Reshaping an antibody Fv against a DUF427 protein

The target is a DUF427 domain-containing protein from Fomitopsidaceae: MDAWFKEASQNIDKGKRINIVEAPRRVRVEVDGVELANTTRPRLLYETGLPPRIYIPPEDCHKELLKSTELVTHCPYKGDANYYTIELPTGKKLDNAVWYYADPTESDAAGIKGYVSFYDTKVKHHVDAV

The starting Fv, with heavy (H:) and light (L:) chains each numbered sequentially, is: VH: QVQLQESGPGLVKPSETLSLTCTVSGFSGGTLYIHWVRQAPGKGLEWLGVITNKGAKYYNTPFTSRLTISVDTSKNQFSLKLSSVTAADTAVYYCARRGDRYLDHWGQGTLVTVSS VL: EIVLTQSPDFQSVTPKEKVTITCRASQSVEDFLHWYQQKPDQSPKLLIKHASTLASGIPSRFSGSGSGTDFTLTINSLEAEDAATYYCQQGYDDQWTFGQGTKLEIK

Every structure here, and every verdict on whether a swap strengthens, weakens or maintains binding, comes from computation and not from measurement.

1. The first mutant is H:T52Q, in CDR-H2. The threonine hydrogen-bonds to the target's E64, a helix residue, and rests against both E64 and the target's loop residue P89. H:T52Q is predicted to be a large loss for binding. The mutant cannot be placed reliably on the target, so its contacts are unknown. A likely reason is reach: threonine holds a hydroxyl and a methyl close to the backbone, whereas glutamine carries its polar group at the end of a longer, more flexible arm. The starting design remains the current lead.

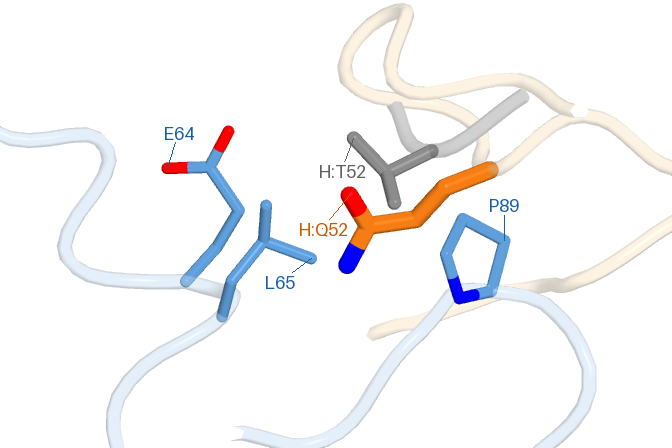
The H:T52Q swap, with the old side chain in gray, the new one in orange, and target residues E64, L65 and P89 in blue. These views use one predicted model apiece and draw its polar contacts as dashes; a bond that most other predictions lack is treated as absent in the text.

2. L:Y92Q changes a CDR-L3 tyrosine that only grazes the target's K92. With this swap, the modelled complex seems about as tightly bound as before. Glutamine makes the same glancing contact, which suggests that the aromatic ring contributes little at this edge of the interface. The swap is not kept.

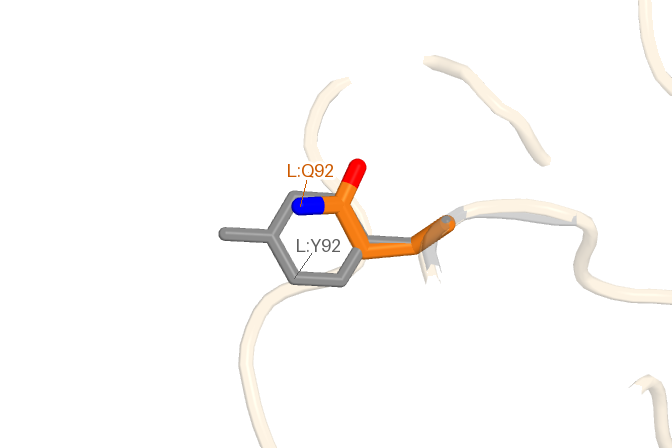
The L:Y92Q swap, with no target residue near enough to be drawn.

3. L:W96E, also in CDR-L3, replaces a tryptophan that lies against T90 in the target's loop. Adding it to the binder is expected to make binding far weaker. No dependable bound arrangement emerges for this mutant. Tryptophan offers a broad, mostly nonpolar face, and glutamate probably both removes that support and puts a charge where it is poorly solvated. The current lead keeps its tryptophan.

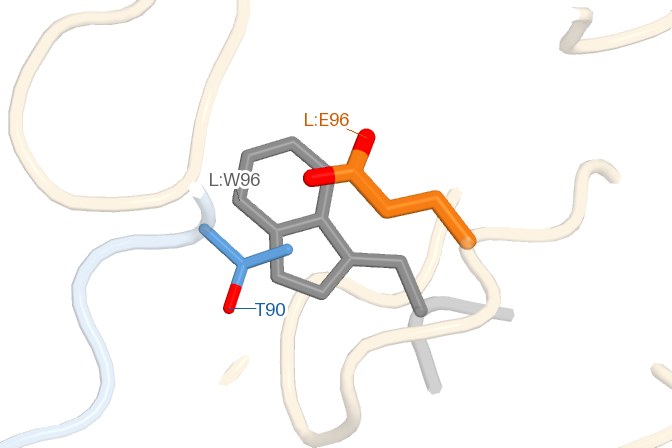
The L:W96E swap beside target residue T90.

4. H:K57V+H:Y58A alters two neighbors in CDR-H2. The lysine only brushes the target's V34 and P89, while the tyrosine leans on the target's D32 and V34 and hydrogen-bonds to the D32 backbone. The pair is a predicted gain for binding, and this mutant becomes the current lead. H:V57 makes only faint contact with target residues G33, V34 and P89, and H:A58 with V34 and P89. A hydrogen bond and some packing have gone, so the contacts do not explain the gain. Smaller side chains may let the rest of the interface settle more comfortably, but neither swap can take the credit alone.

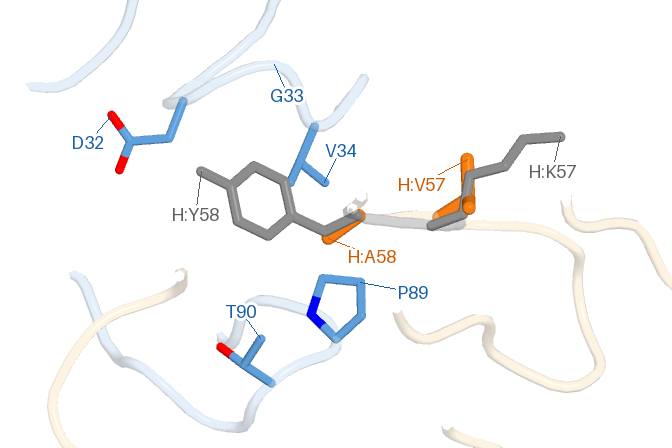
The H:K57V+H:Y58A swaps with target residues D32, G33, V34, P89 and T90.

5. H:Y33D+H:R101S changes two residues that meet the same stretch of the target. The CDR-H1 tyrosine sits against the target's P89; the CDR-H3 arginine lies along the target's G91 and K92 and hydrogen-bonds to the G91 backbone. With both swaps, the computed complex seems much more loosely bound. Its geometry is too uncertain for new contacts to be read. Aspartate is a poor substitute for an aromatic ring against proline, and serine is probably too short to reach the backbone as arginine does. Either or both could be responsible, and neither is carried forward.

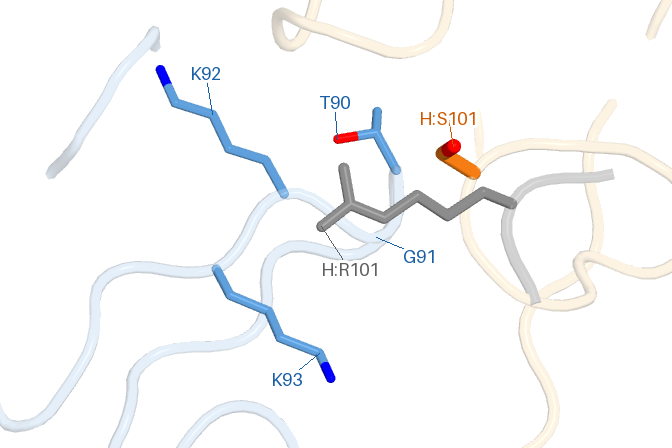
The H:R101S swap with target residues T90, G91, K92 and K93.

6. H:K54R exchanges one positive side chain for another in CDR-H2, where the lysine rests against the target's E64. Adding it should, by prediction, make binding little different. Arginine rests against E64 too, and neither residue forms a salt bridge with it in the model. Opposite charges can be neighbors without their charged tips pairing. The current lead is unchanged.

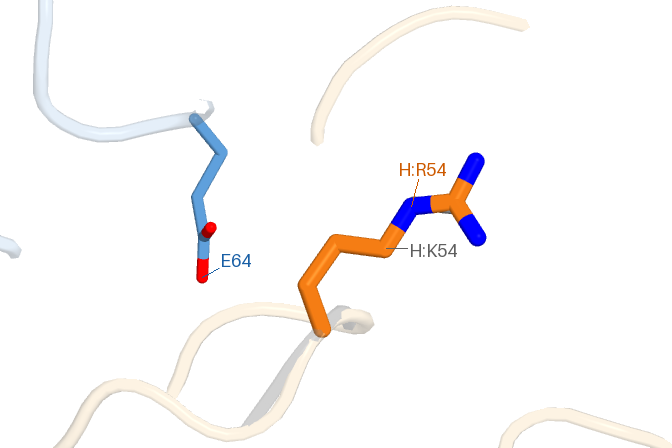
The H:K54R swap beside target residue E64.

7. L:D94N turns a CDR-L3 acid into its amide. The aspartate presses against the target's D32, bringing two negative charges close together. L:D94N is a computed gain for binding and joins the current lead. Asparagine still touches D32, now also touches the target's L88, and forms hydrogen bonds to the D32 backbone and to the target's T90. The likely benefit is twofold: with almost no change in size, the swap removes a repulsion and supplies a hydrogen-bond donor.

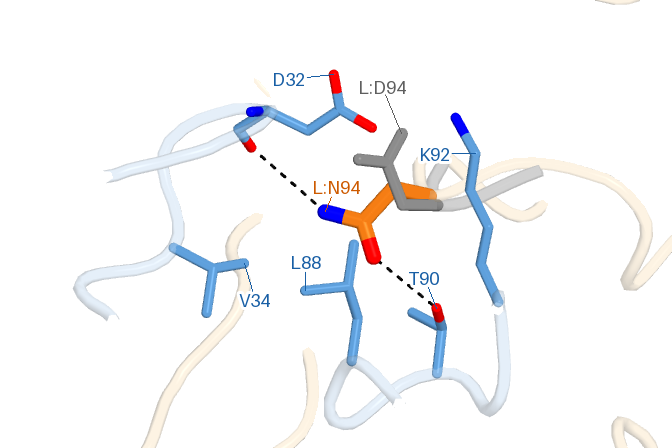
The L:D94N swap with target residues D32, V34, L88, T90 and K92.

8. H:K54R is tried again, now alongside L:N94, with the lysine still lying against the target's E64. With this swap, the predicted complex seems about as tightly bound as the current lead. Arginine once more keeps the E64 contact and adds nothing new, so the two long, positive side chains appear interchangeable in both settings. Lysine stays.

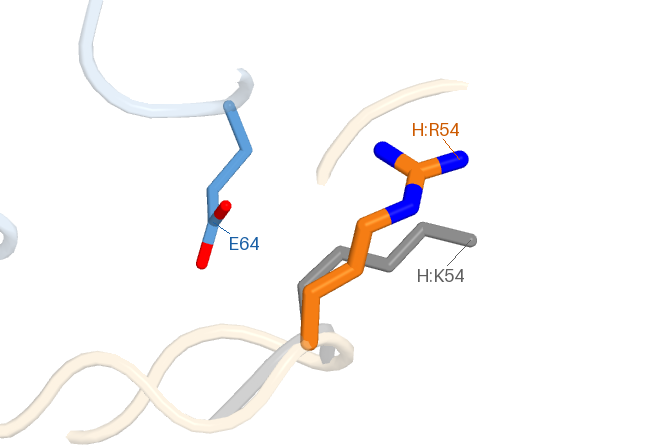
The H:K54R swap, again shown with target residue E64.

9. H:A56R puts a long, charged side chain in place of a CDR-H2 alanine that nestles against the target's H62 and L65. Adding it is expected to make binding weaker. Arginine keeps both contacts and forms a salt bridge with the target's E35, but H:T31 in CDR-H1 loses its contact with the target's E64. The extra bulk plausibly shifts the heavy chain against the helix, at a cost the new salt bridge does not repay. The swap is dropped.

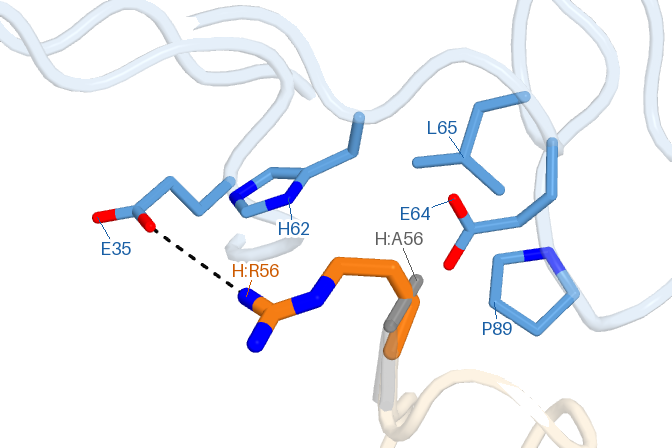
The H:A56R swap with target residues E35, H62, E64, L65 and P89.

10. H:V50I adds a single carbon to a CDR-H2 valine that, in the current lead, touches the target's P89 and T90. H:V50I is a large predicted loss for binding. Isoleucine touches the same residues, so the contacts alone offer no explanation. One possibility is that valine already fills the available space, and even a slightly larger side chain keeps the target's loop from seating well. Valine is retained.

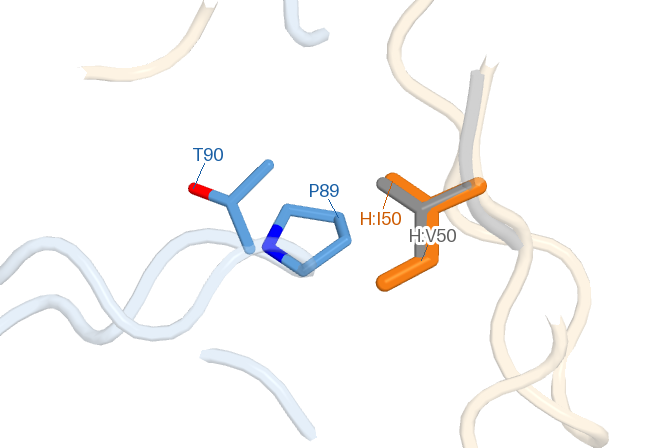
The H:V50I swap with target residues P89 and T90.

11. H:Y33L gives an aliphatic side chain to the CDR-H1 position where tyrosine meets the target's P89. With H:Y33L, the modelled complex seems more loosely bound. Leucine still reaches P89, but H:T31 no longer touches the target's E64. Flat aromatic rings tend to stack well on proline, and branched leucine probably supports it less well despite being hydrophobic. This reading also fits mutant 5, although that result involves a second swap. The current lead keeps its tyrosine.

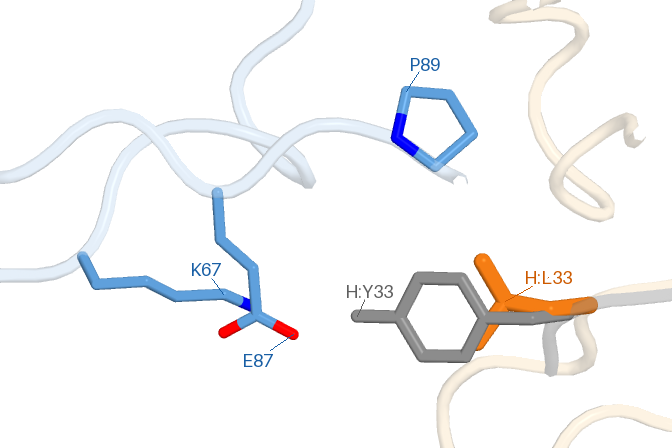
The H:Y33L swap with target residues K67, E87 and P89.

12. H:A56Y returns to the alanine beside the target's H62 and L65, this time with an aromatic ring. Adding it is predicted to make binding far weaker. Tyrosine touches target residues H62, E64 and L65, yet H:T31 and H:T52 both lose contact with E64, and the hydrogen bond from H:T52 goes too. Together with mutant 9, this suggests that the position has little spare room, and that a rigid ring is harder to accommodate than a flexible arginine. Alanine stays.

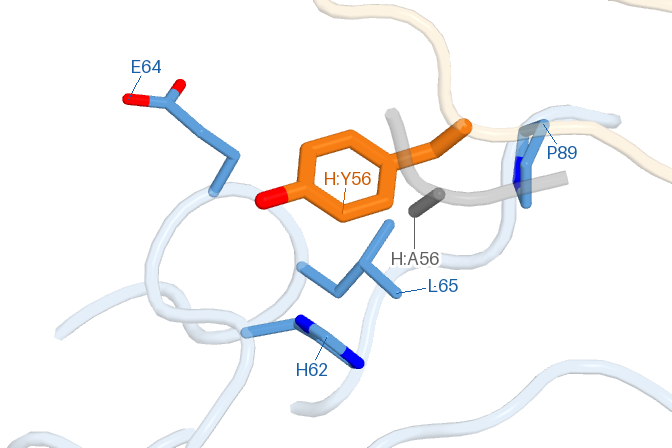
The H:A56Y swap with target residues H62, E64, L65 and P89.

13. H:V57Q replaces the valine introduced in mutant 4, which skims the target's G33, V34 and P89. H:V57Q is computed to be roughly binding-neutral. Glutamine lightly brushes V34 and P89, and H:V50 loses its contact with the target's T90 at no apparent cost. Valine itself therefore seems unnecessary here, though this does not tell us whether the earlier gain comes from removing the lysine, the tyrosine or both. The current lead continues with valine.

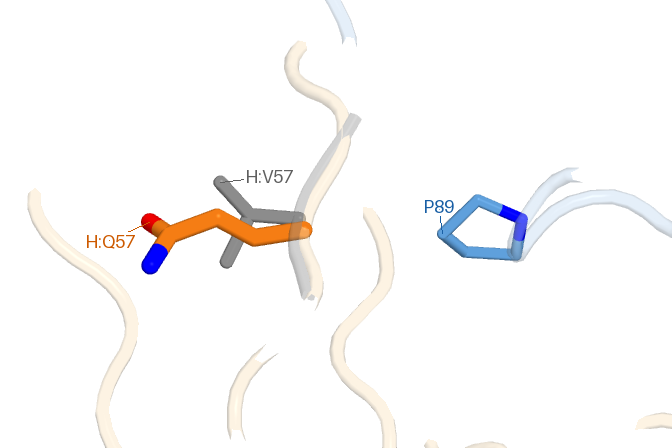
The H:V57Q swap beside target residue P89.

14. L:N94T revisits the CDR-L3 asparagine, which touches the target's D32 and L88 and hydrogen-bonds to the D32 backbone and to the target's T90. With L:N94T, the predicted complex seems more tightly bound, and this mutant becomes the current lead. Threonine keeps the packing, hydrogen-bonds to D32, and uses its own backbone to bond to T90. Next door, L:D93 gains a hydrogen bond from its backbone to T90 and a salt bridge with the target's K92. Against this, L:D93 now lies near the like charge of D32, and H:V50 loses contact with T90. The short, branched threonine probably reseats CDR-L3 so that the new polar contacts outweigh those costs.

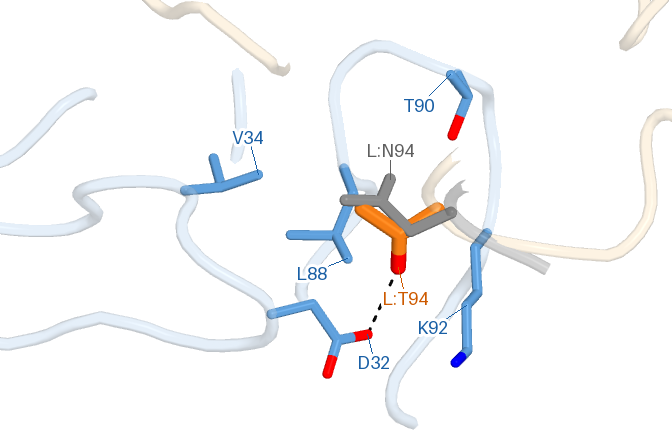
The L:N94T swap with target residues D32, V34, L88, T90 and K92.

The best design overall carries H:K57V+H:Y58A+L:D94T relative to the start. It is predicted to bind far better than the starting Fv, and its interface is modelled with confidence.

Its sequence is: VH: QVQLQESGPGLVKPSETLSLTCTVSGFSGGTLYIHWVRQAPGKGLEWLGVITNKGAVAYNTPFTSRLTISVDTSKNQFSLKLSSVTAADTAVYYCARRGDRYLDHWGQGTLVTVSS VL: EIVLTQSPDFQSVTPKEKVTITCRASQSVEDFLHWYQQKPDQSPKLLIKHASTLASGIPSRFSGSGSGTDFTLTINSLEAEDAATYYCQQGYDTQWTFGQGTKLEIK

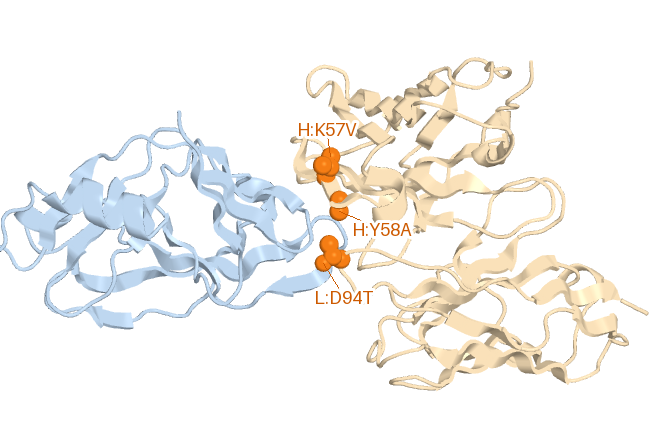
The whole final complex, with the target in pale blue, the binder in pale orange, and the side chains that differ from the start as orange spheres.

The predictions favor a binder that closely cradles the target's loop at P89 and T90. Against P89, they prefer aromatic H:Y33 to leucine, and compact H:V50 to isoleucine. Against T90, they favor the broad ring of L:W96, with the framework residue H:W47 also in contact. Around this core, H:R98 forms a salt bridge with the target's E87 and a hydrogen bond to the P89 backbone, while H:R101 bonds to the target's G91 backbone. The value of H:W47 and these arginines is inferred from their contacts, since none is swapped alone.

At the target's E64 and L65 helix, the predictions favor short side chains: H:T52 to hydrogen-bond to E64, and H:A56 to fit against H62 and L65 while H:T31 stays in touch with E64. Near the target's D32, they favor a small, uncharged polar residue, with L:T94 ahead of asparagine and asparagine ahead of aspartate; threonine also comes with the salt bridge from L:D93 to the target's K92. The smaller pair H:V57 and H:A58 is preferred to the original lysine and tyrosine, and there is room for variation in H:K54R, H:V57Q and L:Y92Q.

The predictions disfavor added bulk at H:V50, H:T52 or H:A56, loss of the aromatic rings at H:Y33 or L:W96, and an acid in place of L:T94. On this target, a new contact is not expected to help if it displaces those already holding the loop and the helix.